The target is a PA2169 family four-helix-bundle protein from Sphingobacterium. The site combines a helical face with a neighbouring loop rich in aromatic residues, and the binder is a nanobody. All changes in binding described here are predictions, and the structures too come from computation rather than experiment.

Target sequence: MDAVKKTVDLTNQLIGINNDRQTWYTKALNELTGIENLDLKSILEELLEQAKKFANELSPFVVINGQEPATNTTISGRFQFFWSDIRSTLAQLERKQLLVECEQIENTTRDLYKNVLDHAPHLSDKLVTVLQTQVEIHHMSYEKIHALK

Starting nanobody: QVQLVESGGGLVQPGGSLRLSCAASGFTFSNSLMGWFRQDPGKEREFVAALRISLGATAYADSVKGRFTISRDNAKNTLYLQMNNPKPEDTAVYYCARGDNYWYSDDPEDWDYWGQGTQVTVSS

In silico complex, binder last:
């Protein structure tokens, strides 16, 4: 696989997982209620905005190579299939379990970034710099989830 | 090591029912994405259903929706597929699978562990 095709493929995987993060956190925020969850809402809003920013920063690396950025992930359309089944579950979820779900989502995100960065010799220096910055920002947000557990 | 062991397959009449089981070990079942696929000879594996164990959240292929129900028993680390009103088209080898990501996928390559499969035959 040439460097252009590898770059597009790996970058679209990251755009896709960030689109999944946006969908999940949007749905979770719609179900959170109560003043006792204001700190949790703040962190979920931060993660939502982070996911939007990350996808936007990555899109140029797909477009400049003549390709379309992912509008859904490999699995984001299938998350829409979940929504009608899980809405009542999300509405009743205990704070502790919601934090566990967030942690698992962000673990999946971290692991994908690590896998993509393991291919750094095939990626442009500009893209690697963007990814390393995103990883650092993501790590700081991840630690906030961990602190609330 | 991860193990998935399917059981419960066999012959069933159209309009009857059959329940498949998948005994899981070697990983934290309660925090996993689990699913069922099926395969006809000479064809690729086809997605049937997925379950996010922690949430009880499910997804189904359109061809089985309303007839099949995926469920689990956390105490037994066991995944189930209840097959109601099976049709001859449901005849296949059924595989239990564990997903690699938080998110489900209908692409078999996005699932990292598989059972050996159990044959379901719906009489015509």
């Amino acid at each position: 696989m040439d460097a252009v095709k590898k770059t597009v493929d790996l970058t679209n995987q990251l755009i896709g997982i960030n689109n999944d993060r946006q969908t999940w956190y949007t749905k979770a925020l719609n179900e959170l209620t109560g003043i006792e969850n204001l700190d949790l809402k703040s962190i979920l809003e931060e993660l939502l905005e982070q996911a939007k920013k990350f996808a936007n920063e990555l899109s140029p690396f797909v477009v400049i190579n003549g390709q379309e950025p992912a509008t859904n992930t490999t699995i984001s359309g299938r998350f829409q299939f979940f929504w009608s089944d899980i809405r009542s579950t999300l509405a009743q979820l205990e704070r502790k379990q919601l934090l566990v779900e967030c942690e698992q989502i962000e673990n999946t995100t971290r692991d994908l970034y690590k896998n993509v960065l393991d291919h750094a010799p095939h990626l442009s220096d500009k893209l690697v710099t963007v990814l390393q910055t995103q990883v650092e920002i993501h790590h700081m947000s991840y630690e906030k989830i961990h602190a609330l557990k | 090591q991860v193990q998935l062991v399917e059981s419960g397959g066999g012959l069933v009449q159209p309009g009857g029912s059959l329940r498949l089981s998948c005994a899981a070990s070697g990983f934290t079942f309660s925090n996993s994405l689990m699913g069922w696929f099926r395969q006809d000879p000479g064809k690729e594996r086809e997605f049937v259903a997925a379950l996010r164990i922690s949430l009880g959240a499910t997804a189904y292929a359109d061809s089985v929706k309303g007839r099949f129900t995926i469920s689990r028993d956390n105490a037994k680390n066991t995944l189930y597929l209840q097959m109601n009103n099976p049709k001859p088209e449901d005849t296949a080898v059924y595989y239990c699978a564990r997903g690699d990501n938080y998110w489900y996928s209908d692409d078999p390559e996005d699932w990292d562990y598989w059972g050996q499969g159990t044959q379901v035959t719906v009489s015509s």

Numbering is sequential along each chain, not by an antibody scheme. At the start, the nanobody's CDR2 lies against target Phe82, Thr89, Leu93 and Glu101, while CDR3 reaches from target Arg78 to Trp24 and Thr108. The starting design is the first running best.

## Mutant 1: A57I, Y104Q

Binder Ala57 in CDR2 packs against target Phe82. Binder Tyr104 in CDR3 lies against target Arg78, Phe81 and Phe82 and hydrogen-bonds to the Arg78 backbone. The pair is predicted to be very harmful. No reliable pose emerges; crowding at 57 or a polar amide beside the target's rings could be responsible.

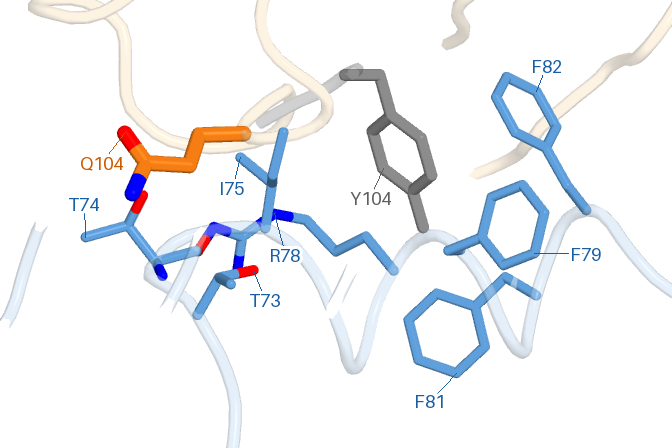
Y104Q laid onto the earlier pose, with the old side chain gray, the new one orange, and target residues including Arg78, Phe81 and Phe82 blue. Throughout, dashed lines are the polar contacts of just the one model drawn; the description keeps to bonds found in a majority of the models.

## Mutant 2: A59M, S105M

Binder Ala59 rests on target Phe82, and binder Ser105 hydrogen-bonds to target Arg78. This mutant ranks far lower and has no dependable pose. Methionine cannot replace the serine hydroxyl, and its length may be awkward at either position.

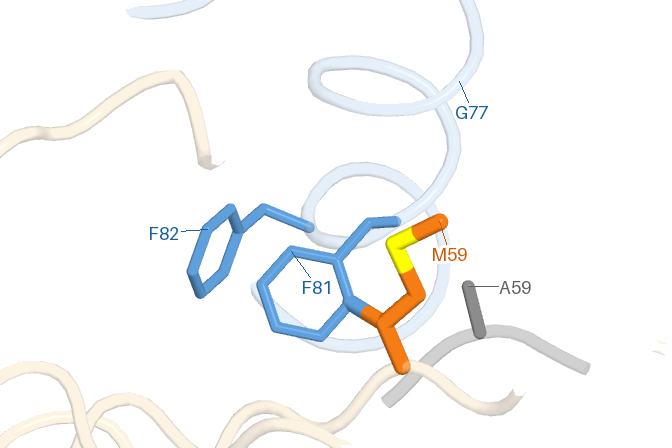
A59M beside target Gly77, Phe81 and Phe82.

## Mutant 3: Y102G, S105T

Binder Tyr102 packs along target Glu101, Gln104 and Ile105, hydrogen-bonding to Glu101 and, through its backbone, to Thr108. Binder Ser105 bonds to target Arg78. The result is a large predicted loss. The model cannot place the nanobody, plausibly because glycine removes a whole ring from the interface, whereas threonine at least keeps a hydroxyl.

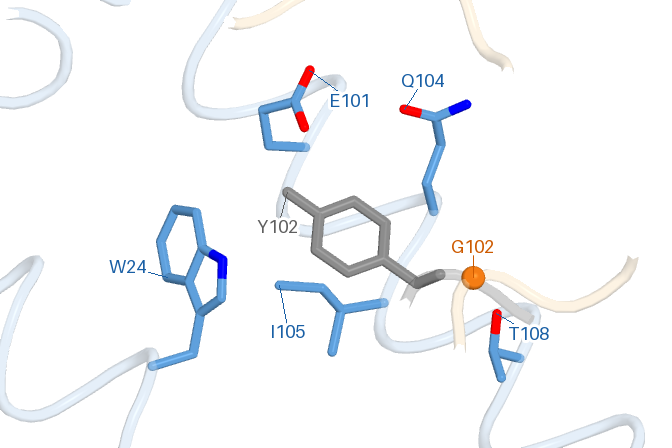
Y102G laid onto the earlier pose, among target Trp24, Glu101, Gln104, Ile105 and Thr108.

## Mutant 4: A59V, Y104P

Binder Ala59 and Tyr104 both touch target Phe82, with the tyrosine also on Arg78 and Phe81. Together the substitutions are predicted to boost binding, and this becomes the running best. Val59 and Pro104 both pack against target Phe79. Elsewhere, binder Asn31, Arg52 and the Leu55 backbone gain hydrogen bonds to target Gln97, Gln104 and Thr89, respectively. Compact nonpolar side chains may seat better against the aromatic loop, though neither substitution can be credited alone.

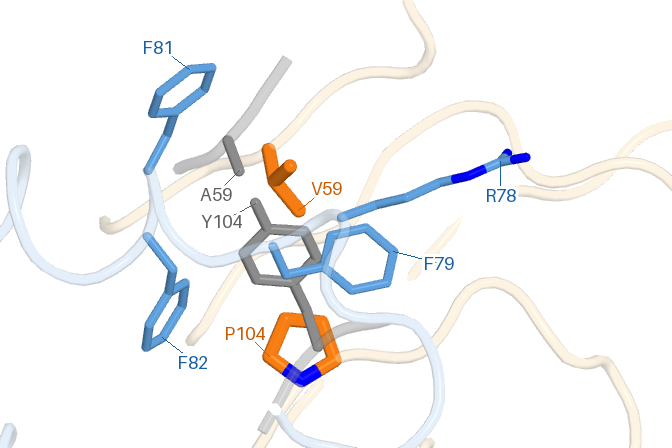
Y104P and A59V with target Arg78, Phe79, Phe81 and Phe82.

## Mutant 5: T58P, N101S, Y102F

Binder Thr58 has no steady target contact, binder Asn101 packs on target Thr108, and binder Tyr102 now hydrogen-bonds to both target Trp24 and Glu101. The mutant is much less likely to bind, by the model. Phe102 keeps the ring packing but loses both side-chain hydrogen bonds, while Pro58 and Ser101 only graze target Asp85 and Thr108. The pose shifts, and binder Asn31 loses its bonds to target Gln97 and Gln104. The missing hydroxyl is a plausible cause, as is proline's constraint on the backbone.

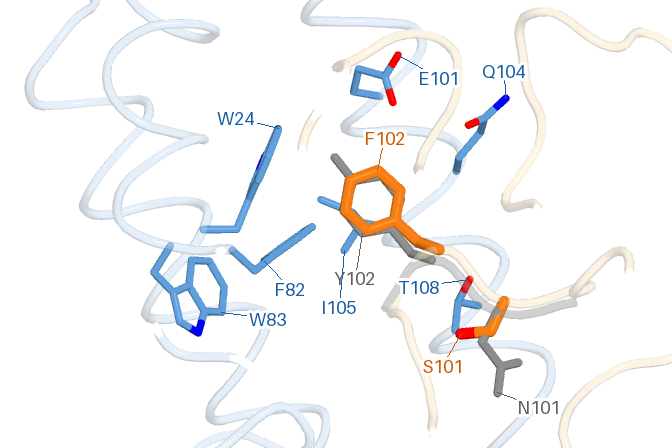
Y102F and N101S near target Trp24, Glu101, Gln104, Ile105 and Thr108.

## Mutant 6: R52K, D110K

Binder Arg52 forms a salt bridge with target Glu101 and a hydrogen bond with Gln104; binder Asp110 makes no lasting contact. The substitutions are predicted to diminish binding sharply. No pose is trustworthy. Lysine keeps the charge at 52 but may not bridge two partners as arginine does, and the charge reversal at 110 could disturb CDR3.

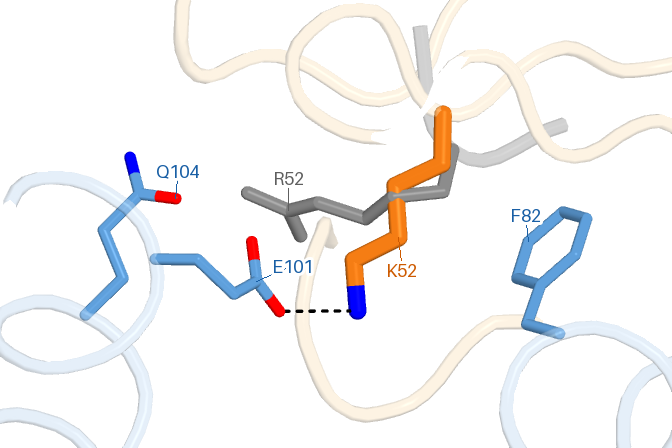
R52K with target Phe82, Glu101 and Gln104.

## Mutant 7: L55F, P104L

Binder Leu55 sits among target Ile86, Thr89, Leu93 and Glu101, and binder Pro104 rests on target Phe79. The predicted loss is large, and the pose is undetermined. A phenyl ring may be too bulky for the leucine's niche, or CDR3 may miss proline's rigidity.

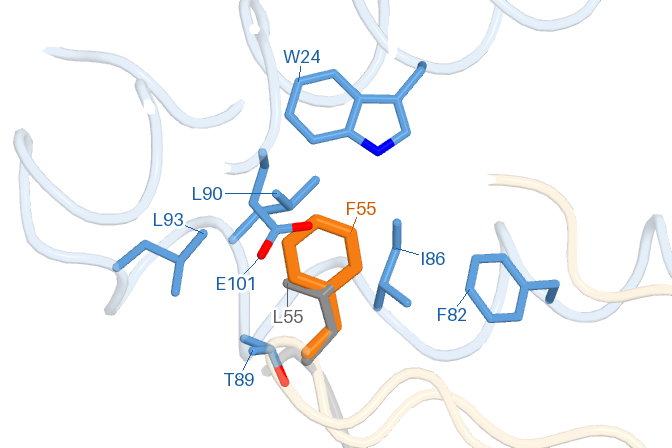
L55F laid onto the earlier pose, beside target Ile86, Thr89, Leu93 and Glu101.

## Mutant 8: L55I, Y102S

Binder Leu55 occupies that same niche, while binder Tyr102 spans target Trp24, Glu101, Gln104 and Ile105. This mutant ranks far below the running best. It has no reliable pose, and serine is the likelier culprit, since its hydroxyl lacks the reach and packing surface that the ring supplies.

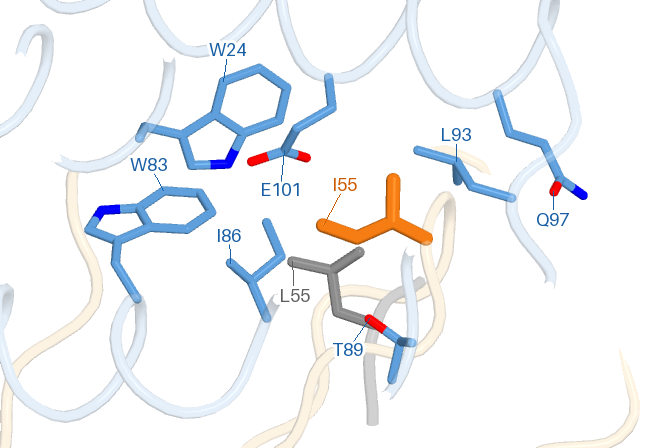
L55I near target Ile86, Thr89, Leu93, Gln97 and Glu101.

## Mutant 9: L55I, D106P

Binder Leu55 packs in its niche and bonds through its backbone to target Thr89; binder Asp106 only brushes target Phe79. The mutant ranks higher and is the new running best. Ile55 contacts target Thr89, Leu93, Gln97 and Glu101, and Pro106 packs on Phe81. The pose shifts: binder Leu33 meets target Trp83, framework Phe47 meets Phe81, and the Thr58 backbone bonds to Asp85. Binder Asn31 loses hydrogen bonds, and binder Asn101 loosens from target Thr108.

Proline probably suits the aromatic loop better than a carboxylate does. Isoleucine is evidently tolerated, which strengthens the case against Y102S in mutant 8.

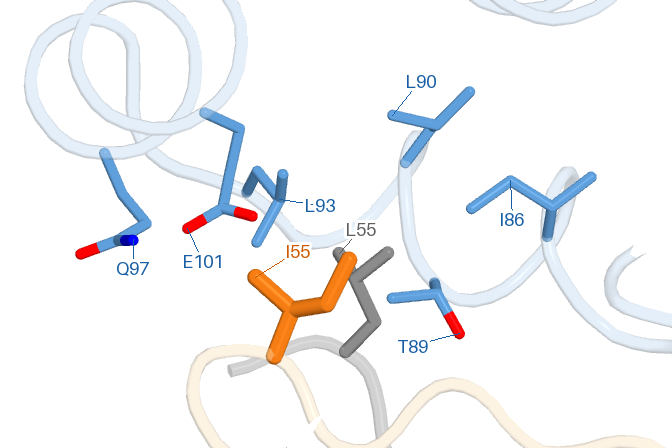
L55I with target Thr89, Leu93, Gln97 and Glu101.

## Mutant 10: L33S, D100K

Binder Leu33 in CDR1 packs on target Trp83, while binder Asp100 has no steady partner on the target. The combination is predicted to be very harmful. With no dependable pose, the contacts cannot separate the smaller side chain at 33 from the reversed charge at 100.

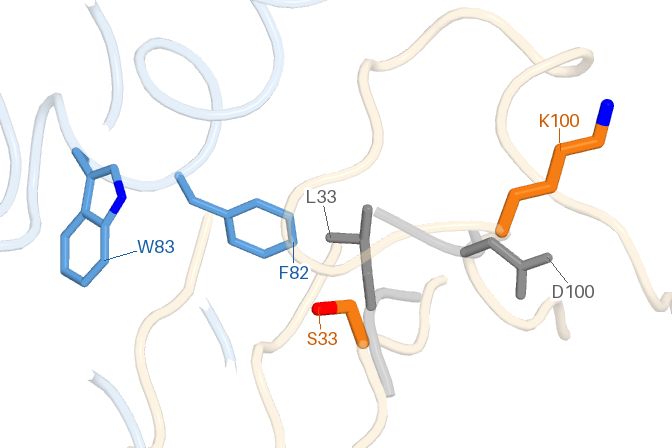
L33S and D100K with target Phe82 and Trp83.

## Mutant 11: L33W, T58V, N101D

Binder Leu33 touches target Trp83, and binder Asn101 grazes target Thr108. Binder Thr58 now makes backbone hydrogen bonds to target Ser84 and Asp85, plus a side-chain bond to Asp85. The model finds binding far less likely and settles on no pose. Valine lacks threonine's hydroxyl, tryptophan may crowd Trp83, and aspartate adds a charge; any could contribute.

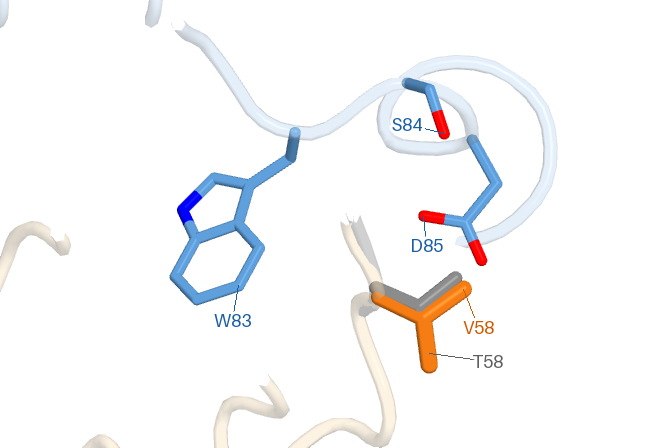
T58V laid onto the earlier pose, next to target Trp83, Ser84 and Asp85.

## Mutant 12: D100K, W103F

Binder Asp100 lacks a steady contact, and binder Trp103 packs against target Asp20, Phe82 and Ile105. The mutant ranks much lower. Phe103 lies on target Ile17, Asp20, Phe79 and Thr108 in a shifted pose. Binder Leu33 and Arg52 leave target Trp83, and Thr58 loses its backbone bond to Asp85. Lys100 makes no steady contact, so any harm from it would be indirect, but D100K is common to this loss and that of mutant 10.

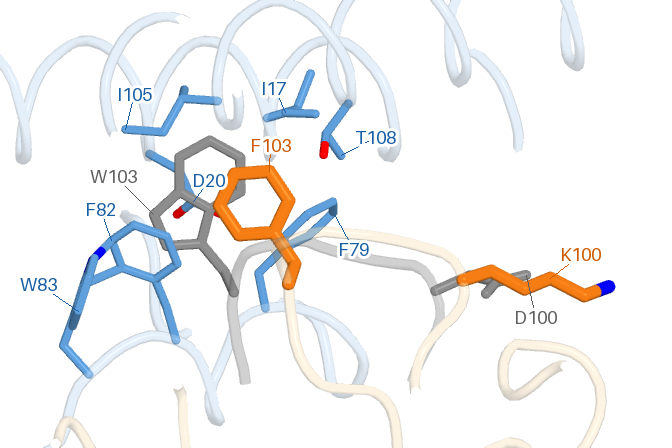
W103F and D100K near target Ile17, Asp20, Phe79, Phe82 and Thr108.

## Mutant 13: A50I, S54K

Binder Ala50 lightly touches target Trp83, and binder Ser54 hydrogen-bonds to target Glu101. The pair is predicted to diminish binding greatly, leaving no credible pose. Lysine might seem a good partner for glutamate, but it may be too long here, and isoleucine may crowd Trp83.

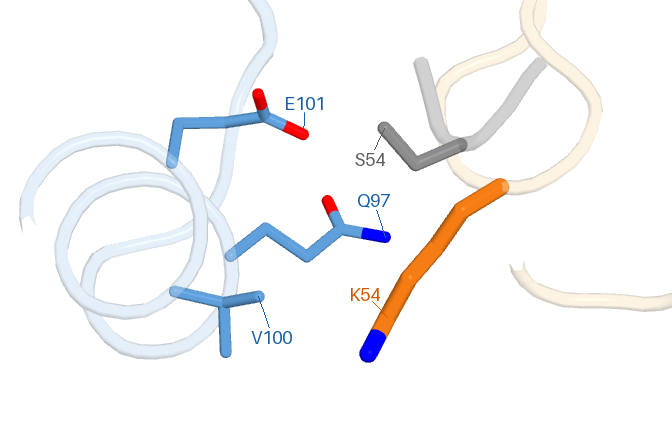
S54K with target Gln97, Val100 and Glu101.

## Mutant 14: L33R, N101S

Binder Leu33 lies against target Trp83, and binder Asn101 is only just in contact with target Thr108. A large predicted loss follows. The nanobody cannot be placed reliably, perhaps because a long, charged arginine fits poorly beside Trp83.

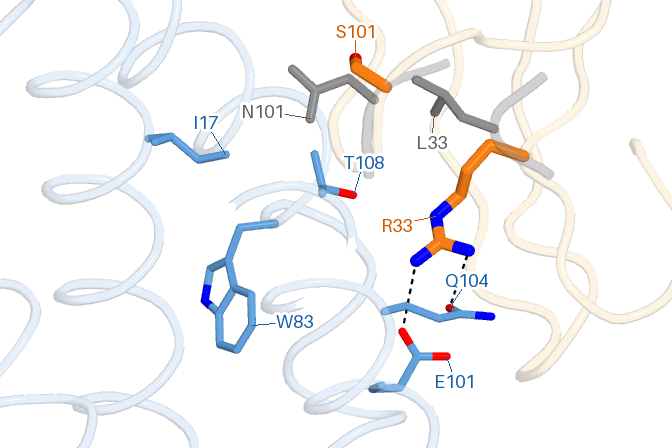
L33R and N101S with target Trp83, Glu101, Gln104 and Thr108.

## Mutant 15: T58D, N101Q

Binder Thr58 bonds to target Ser84 and Asp85, while binder Asn101 skims target Thr108. This mutant is predicted to be very harmful and yields no firm pose. Aspartate at 58 would put a negative charge beside Asp85, so repulsion is a reasonable guess.

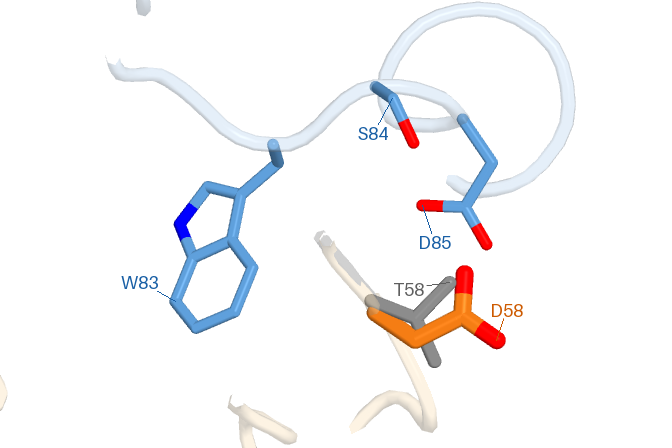
T58D laid onto the earlier pose, beside target Trp83, Ser84 and Asp85.

## Mutant 16: L33T, R52I, S105N

Binder Leu33 and Arg52 both pack on target Trp83, and binder Ser105 brushes target Phe81. The mutant ranks far lower, again without a usable pose. Two neighbours of Trp83 change at once, and losing arginine's reach and charge may matter most.

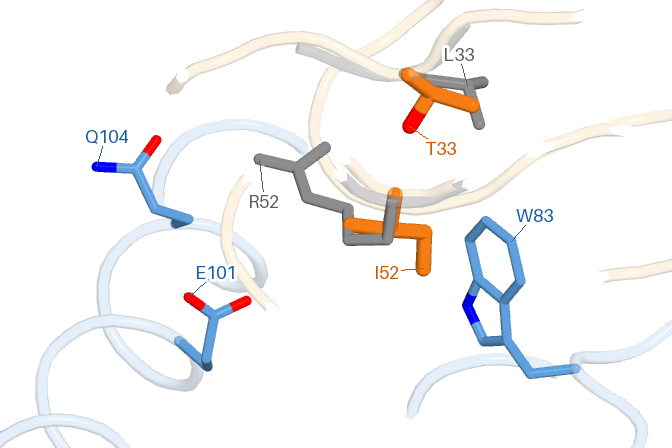
R52I and L33T laid onto the earlier pose, with target Trp83, Glu101 and Gln104.

## Mutant 17: L33S, N101S, W103F

Binder Leu33 touches target Trp83, binder Asn101 grazes target Thr108, and binder Trp103 packs on target Asp20, Phe82 and Ile105. The combination is predicted to be helpful and becomes the running best. Ser33 and Ser101 keep their predecessors' contacts, while Phe103 adds target Ile17 and Trp24. Binder Asn31 gains a hydrogen bond to target Gln104, and the Tyr102 backbone regains one to Thr108.

The smaller ring may settle better against the helices. Yet each of these substitutions appears in an earlier loss, so context matters, and suspicion in mutants 10 and 12 falls further on D100K.

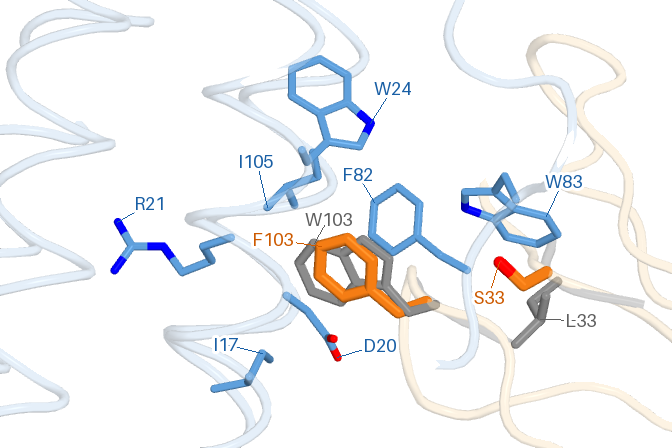
W103F and L33S with target Ile17, Asp20, Trp24, Phe82, Trp83 and Ile105.

## Mutant 18: A57L, Y102S, P104Y

Binder Ala57 packs on target Trp83, binder Tyr102 holds its place by target Trp24 and Glu101, and binder Pro104 contacts target Phe81, Phe82 and Trp83. Binding is much less likely, by the model. No reliable pose remains, consistent with every other replacement of Tyr102, although added bulk at 57 and 104 may also count.

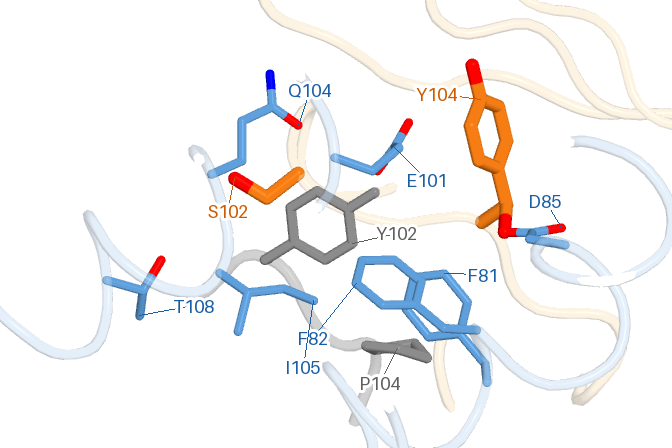
Y102S and P104Y with target Phe81, Phe82, Glu101, Gln104 and Ile105.

## What the predictions favor

Mutant 17 is the best design overall. It carries L33S, L55I, A59V, N101S, W103F, Y104P and D106P, ranks far higher than the start, and has a confidently predicted interface.

Final nanobody: QVQLVESGGGLVQPGGSLRLSCAASGFTFSNSSMGWFRQDPGKEREFVAALRISIGATVYADSVKGRFTISRDNAKNTLYLQMNNPKPEDTAVYYCARGDSYFPSPDPEDWDYWGQGTQVTVSS

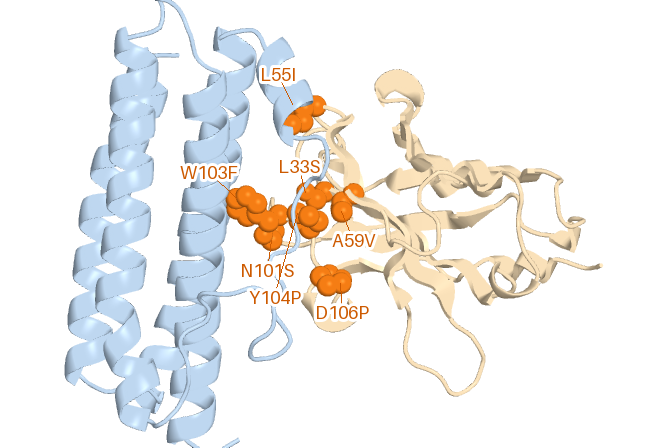
The final complex, with the target pale blue, the binder pale orange and side chains that differ from the start as orange spheres.

On the target's helices, the predictions favor aromatic rings: tyrosine at binder 102, which both packs and hydrogen-bonds to target Glu101, and phenylalanine at 103, against target Ile17, Trp24 and Ile105. Target Glu101 also engages binder Arg52 and Ser54, while an aliphatic side chain at binder 55 covers target Thr89 and Leu93.

Against target Phe81, Phe82 and Trp83, they favor mostly compact side chains: binder Ser33, Ala50, Ala57, Val59, Pro104 and Pro106, joined by framework Phe47. Binder Thr58 supplies hydrogen bonds to target Ser84 and Asp85.

They disfavor replacing binder Tyr102, Arg52 or Thr58, adding bulky side chains beside the aromatic loop, and putting lysine at binder 54 or 100. Because the substitutions always come in groups, these preferences remain inferences about combinations.